Binder mutations at the surface of Staphylococcus aureus 8-amino-7-oxononanoate synthase

Target sequence: MYFIKRNIEKLINADDRRTKLNSLSKYFNQKLKALNVNYNSSNSPIKFIEFDDIEAAENIHQTLLKHHVFTSYLRYPTVTKPMLRISLSYFHTEQDIDRLFEILHQED

Starting minibinder, 64 residues: SEQERLMERYGAIYRRLFELYEAGDLPGNAAEVNRLVNEAADVYSEYAEKFGEDAALDLHYEVA

Backbone model:
Amino acid sequence: MYFIKRNIEKLINADDRRTKLNSLSKYFNQKLKALNVNYNSSNSPIKFIEFDDIEAAENIHQTLLKHHVFTSYLRYPTVTKPMLRISLSYFHTEQDIDRLFEILHQED
Amino acid sequence: SEQERLMERYGAIYRRLFELYEAGDLPGNAAEVNRLVNEAADVYSEYAEKFGEDAALDLHYEVA
């Protein structure tokens, strides 16, 4: 019963989750634009961020994992520059995004 | 169908990611998380290309 109840609770407000994720994605893009870095400008919930410094990208990757962010790291030869991909989730908040960008500013 | 296979794979990826999250184990499994998020991005891109961005967003909202 717990599994069924939990899945129903996740689906009860699907429109609210869609609205929340869409709003979070836009908020994320606004913060990215302020950083003046390469990023995808679409409203995709899976973001990418390019870095010039591989060590900075690796450090940010590990820090984001500690903060419960679904993050992957890519580097040469898969991509030309080090890159992080970040998946936004329905349980994220604007406060979580603010913390993420504090981390990015420290290592950017 | 190809659409159903992609939906099932996307769901399986996030099901595993949430297992690791609930165990408090994302940093301890960084290599697996890396593969899962990279595959999710690839599946999302293929799904959006074939079935439209709105459909891909709806899929993401259901599982992630």

The binder began with three helices against the synthase. Helix 1 gathered around target F70, helix 2 crossed the strand surface bearing target I46, S72 and R85, and helix 3 met target R18, L21 and P45. All structures and binding outcomes here came from computation, and nothing was measured.

1. N to L at position 38, with A to L at position 64, was computed to be strongly unfavorable against the start. Binder N38 had hydrogen-bonded to target S72, and the terminal A64 backbone to target S89. The variant had no reliable pose. Leucine cannot replace the side-chain bond of N38, though either mutation could have been responsible.

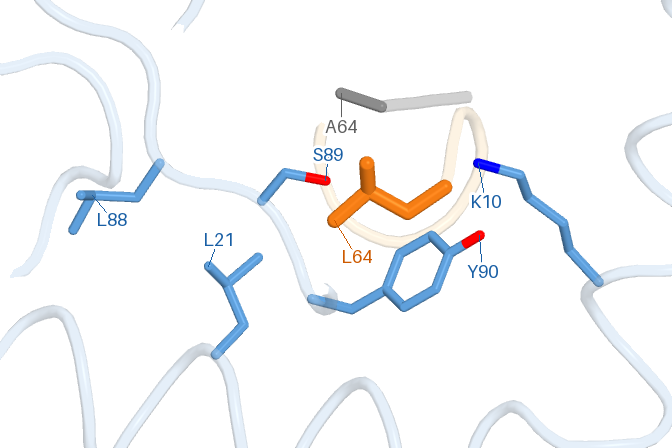
A to L at position 64 near target L21, S89 and Y90, with the old side chain gray, the new one orange and target residues blue. Each close-up shows one of several predicted models, with close polar atoms joined by dashes; the discussion ignores those that don't recur across predictions.

2. Predicted affinity was far lower with L to Y at position 17 and V to F at position 33. Binder L17 had rested on target F70, while V33 only grazed target L65 and T71. Larger rings may have crowded this region, but no trustworthy pose emerged to show it.

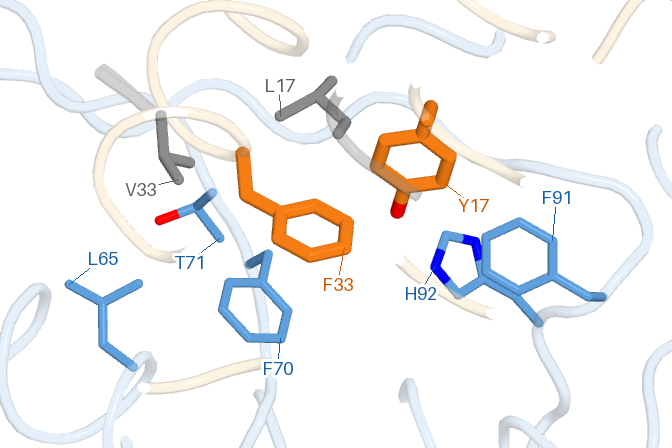
L to Y at position 17 and V to F at position 33, near target L65, F70 and F91.

3. V to I at position 37 and D to E at position 42 left predicted affinity about the same, and neither was kept. In helix 2, I37 still contacted target F70 and S72. E42 lost the aspartate's salt bridge to target R85, suggesting that this pairing was dispensable.

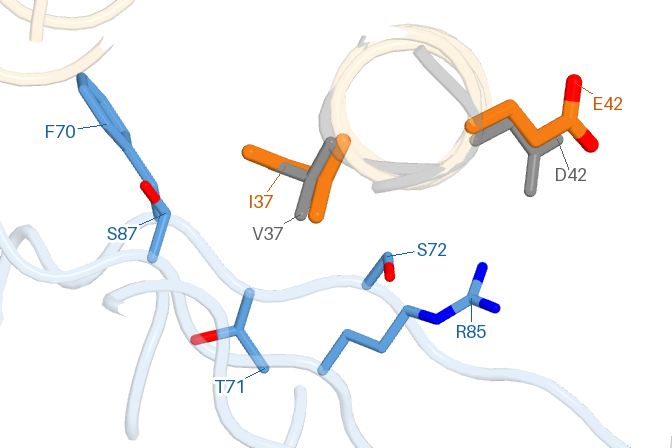
V to I at position 37 and D to E at position 42, near target F70, S72 and R85.

4. F to Y at position 18, with Y to N at position 61, was favored by the calculation, and this variant became the working design. Binder Y18 kept target F70 but lost F91. Where Y61 had lain against target R18 and L21, N61 contacted target R17 and Y90 and hydrogen-bonded to the R17 backbone. Binder E62 gained a salt bridge to target R17, and binder D54 and L57 reached target R18. The smaller amide may have seated helix 3 better, although neither mutation was tested alone.

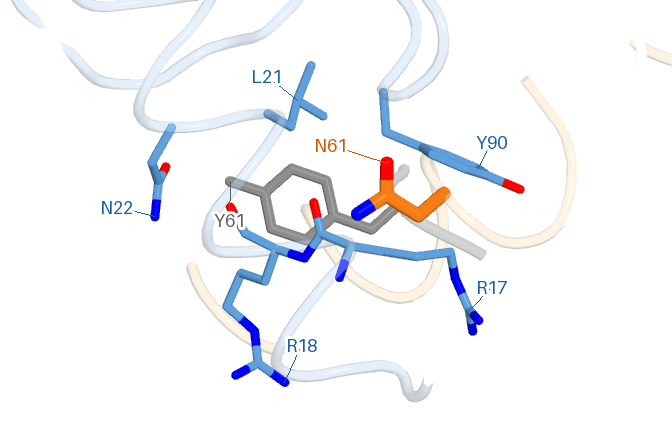
Y to N at position 61, near target R17, R18 and Y90.

5. N to L at position 38 and H to M at position 60 were predicted to destabilize the complex greatly. Binder H60 had touched target P45 and hydrogen-bonded to the target L88 backbone. Both mutations removed hydrogen-bonding groups, and, as in the earlier L38 variant, the binder could not be placed reliably.

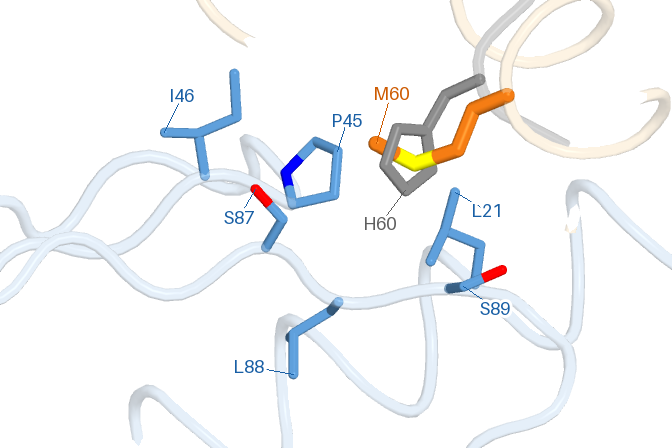
H to M at position 60, near target P45 and L88.

6. The calculation strongly disfavored Y to M at position 18 with H to W at position 60. No dependable pose remained. Methionine removed the ring facing target F70, and tryptophan may have been too large to reproduce histidine's bond to target L88.

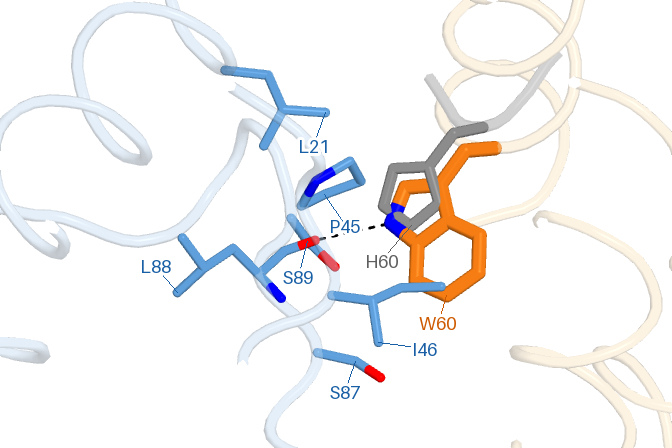
H to W at position 60, beside target L21, P45 and L88.

7. V to A at position 37 and H to L at position 60 gave far lower predicted affinity, with an uncertain pose. Binder V37 had contacted target F70, T71, S72 and R85. Alanine offers less packing surface there, and leucine lacks histidine's hydrogen-bonding ring, so both may have cost something.

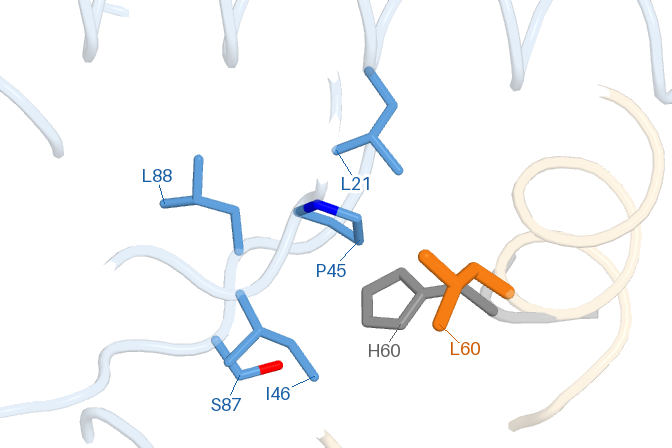
H to L at position 60, laid onto the earlier pose beside target P45 and L88.

8. Y to N at position 14, with A to M at position 40, was computed to be highly unfavorable. Binder Y14 had leaned on target F70 and hydrogen-bonded to target S87, whereas N14, probably too short, made no lasting contact. M40 merely brushed target I46 and S87, and the binder's terminal bond to target S89 disappeared.

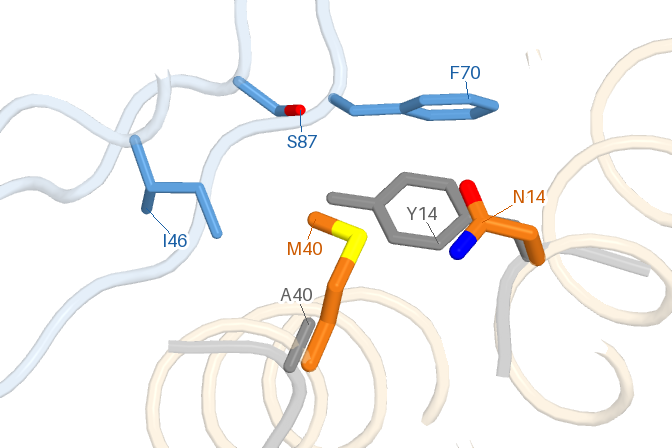
Y to N at position 14 and A to M at position 40, near target I46, F70 and S87.

9. L to P at position 26 and A to P at position 64 were computed to be roughly neutral and were not retained. P26 gave up packing against target L65, H68 and F70, and P64 lost the bond to target S89. New contacts may have compensated: binder Y18 reached target I4 and R6, and binder Y21 hydrogen-bonded to the target V69 backbone.

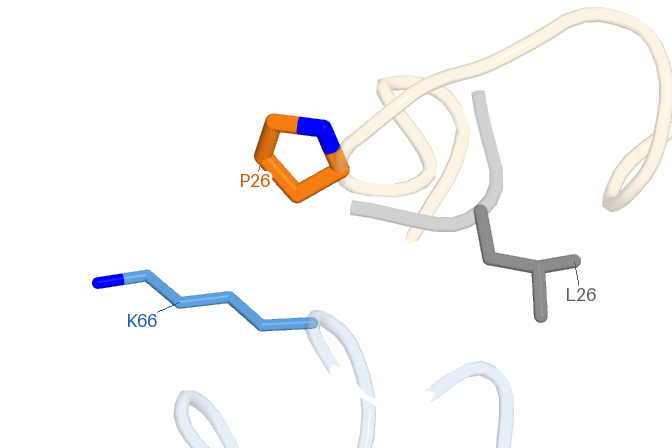
L to P at position 26 near target K66, with the old binder laid onto the new pose.

10. Predicted affinity fell sharply with V to D at position 37 and D to S at position 58. D37 only skimmed the target F70 to S72 stretch, and S58 lost the salt bridge to target R18. The binder shifted, taking its Y14 and L17 off target F70. The cost of burying a carboxylate may have contributed.

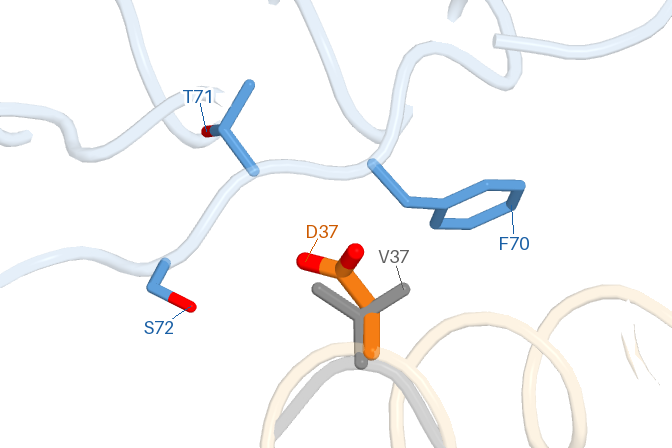
V to D at position 37 near target F70, T71 and S72, with the old binder laid onto the new pose.

11. V to I at position 37, with A to S at position 41, was predicted to stabilize the complex, and both entered the working design. I37 kept target F70, T71 and S72 but lost R85. S41 preserved alanine's contacts with target I46 and R85 and added target F48. Isoleucine had appeared in a neutral pair earlier, which hinted at a role for serine, but the backgrounds differed.

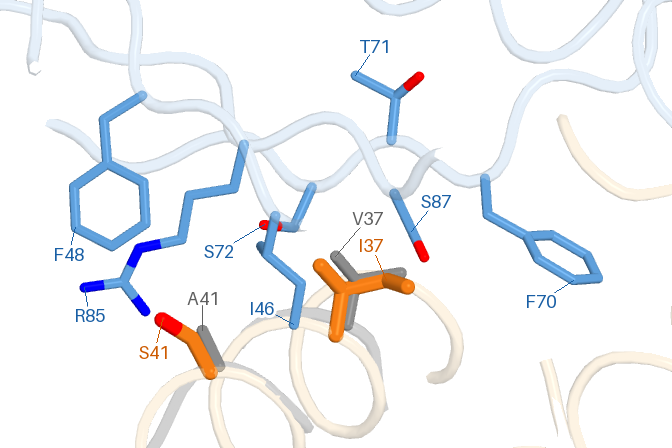
V to I at position 37 and A to S at position 41, near target I46, F48, F70 and R85.

12. Y to L at position 18 and D to S at position 54 were heavily disfavored by the calculation. Binder L18 scarcely reached target F70, and binder S54 scarcely reached target R18, both formerly steady contacts. Shorter side chains seemed to loosen helices 1 and 3 together.

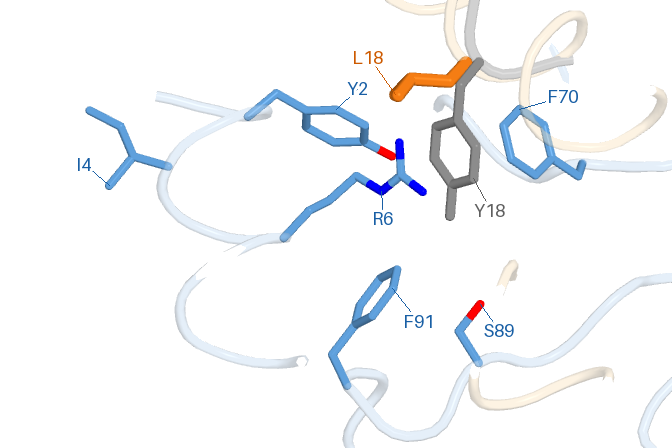
Y to L at position 18, near target I4, F70 and F91.

13. With Y to R at position 18 and L to V at position 26, predicted affinity was much lower. The new arginine only grazed target I4 and F70, while V26 kept target L65 but lost H68 and F70. Thinner coverage of the target F70 ring was a plausible cause.

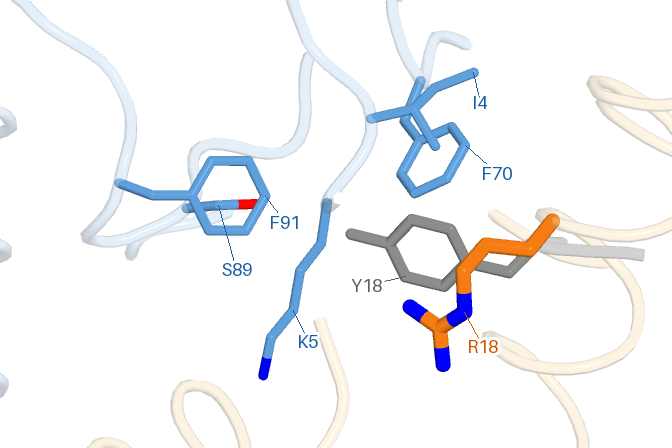
Y to R at position 18, beside target I4, F70 and F91.

14. Y to V at position 10, with L to Y at position 57, was computed to be unfavorable. V10 lost a marginal contact with target I46. Y57 kept target R18 and P45 and added L21 and N22, but binder D54 came off target R18, and binder S41 off target F48. The larger ring may have gained local packing at the expense of fit elsewhere.

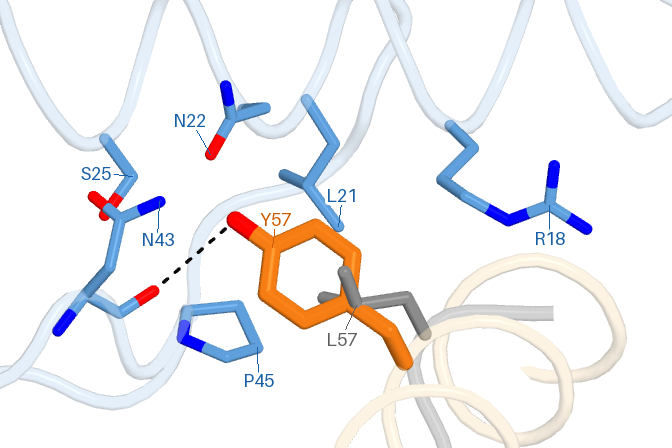
L to Y at position 57, near target R18, L21, N22 and P45.

15. The calculation disfavored Y to W at position 14 with D to E at position 54. E54 still touched target R18. W14 lay against target F70 and S87 without tyrosine's hydrogen bond, suggesting that aromatic bulk did not substitute for the hydroxyl.

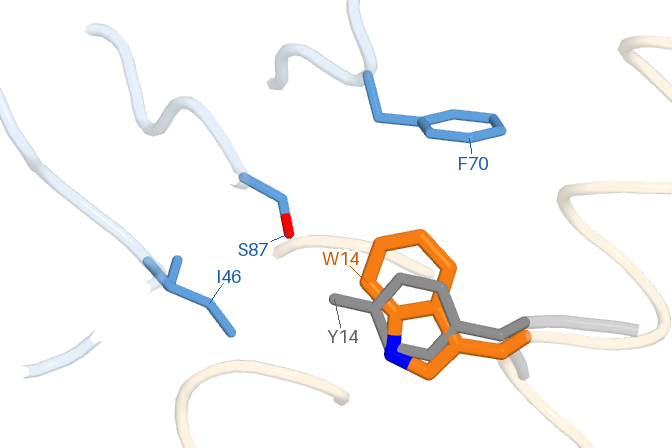
Y to W at position 14, near target I46, F70 and S87.

16. Y to F at position 14 and Y to V at position 18 were predicted to destabilize the complex severely. Neither new residue packed against target F70. F14 had no hydroxyl to offer target S87, and V18 only brushed target R6, so helix 1 apparently lost much of its hold.

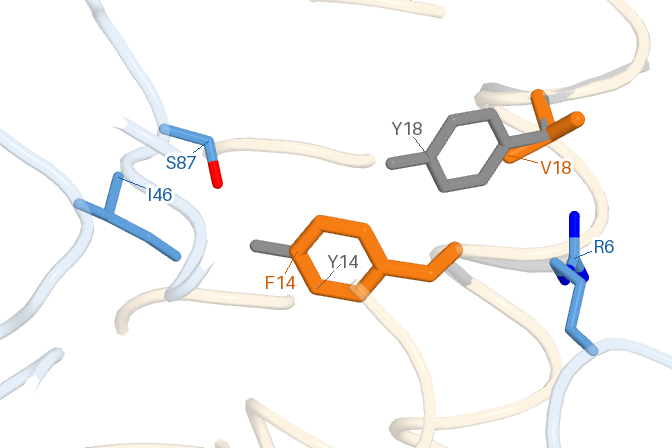
Y to F at position 14 and Y to V at position 18 near target R6, I46 and S87, with the old binder laid onto the new pose.

17. Y to Q at position 14, with V to L at position 33, was computed to be very unfavorable and yielded no convincing pose. Binder V33 had been peripheral. Losing the Y14 contacts with target F70 and S87 would fit the earlier replacements, though an effect of leucine could not be excluded.

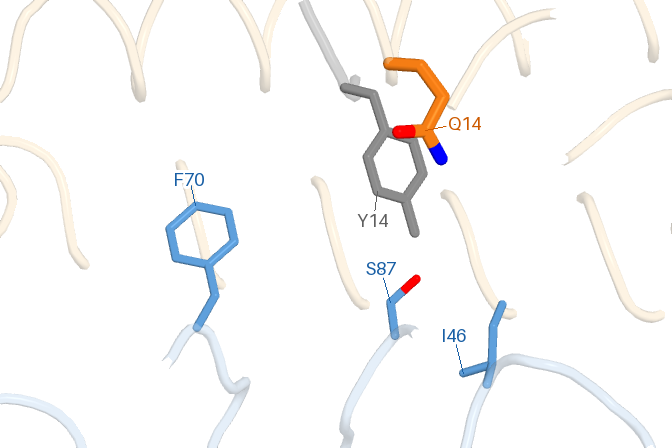
Y to Q at position 14, beside target I46, F70 and S87.

18. Predicted affinity was far lower for L to V at position 57 with N to D at position 61. V57 lost firm packing against target R18 and P45. D61 formed a salt bridge with target R17 but lost the bond to its backbone, along with contacts to target L21 and Y90. The added charge pair apparently did not cover these losses.

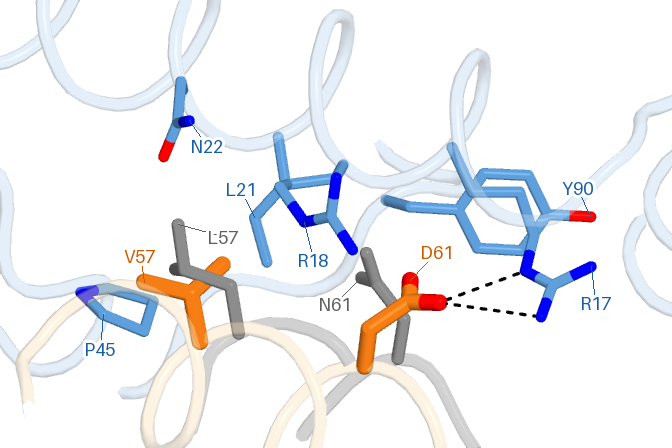
L to V at position 57 and N to D at position 61, near target R17, R18, P45 and Y90.

The best design was variant 11, carrying Y18, I37, S41 and N61, with far higher predicted affinity than the start.

Final sequence: SEQERLMERYGAIYRRLYELYEAGDLPGNAAEVNRLINEASDVYSEYAEKFGEDAALDLHNEVA

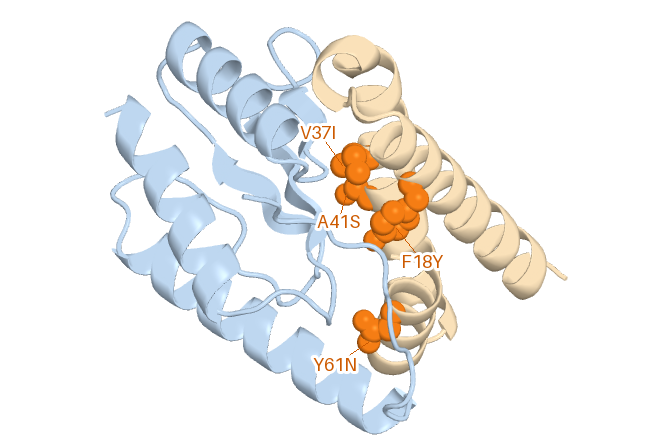
The final complex, with the target pale blue, the binder pale orange and side chains that differ from the start as orange spheres.

For this target, the predictions favored surrounding its F70 with aromatic and aliphatic side chains: binder Y14, L17, Y18, Y21, L26 and I37. Tyrosine was preferred at position 18 and at position 14, where it also bonded to target S87. Along helix 2, they favored a design with N34 and N38 hydrogen-bonding to the target strands and a small serine at position 41. In helix 3, the favored set was H60 and N61 bonding to target backbone, a medium-sized L57, and acidic D58 and E62 facing target R18 and R17, respectively.

The predictions argued against nonaromatic residues at binder positions 14 and 18, aspartate at 37 or 61, and hydrophobic replacements for N38 or H60. Because every variant carried paired mutations, each of these single-position preferences remained an inference.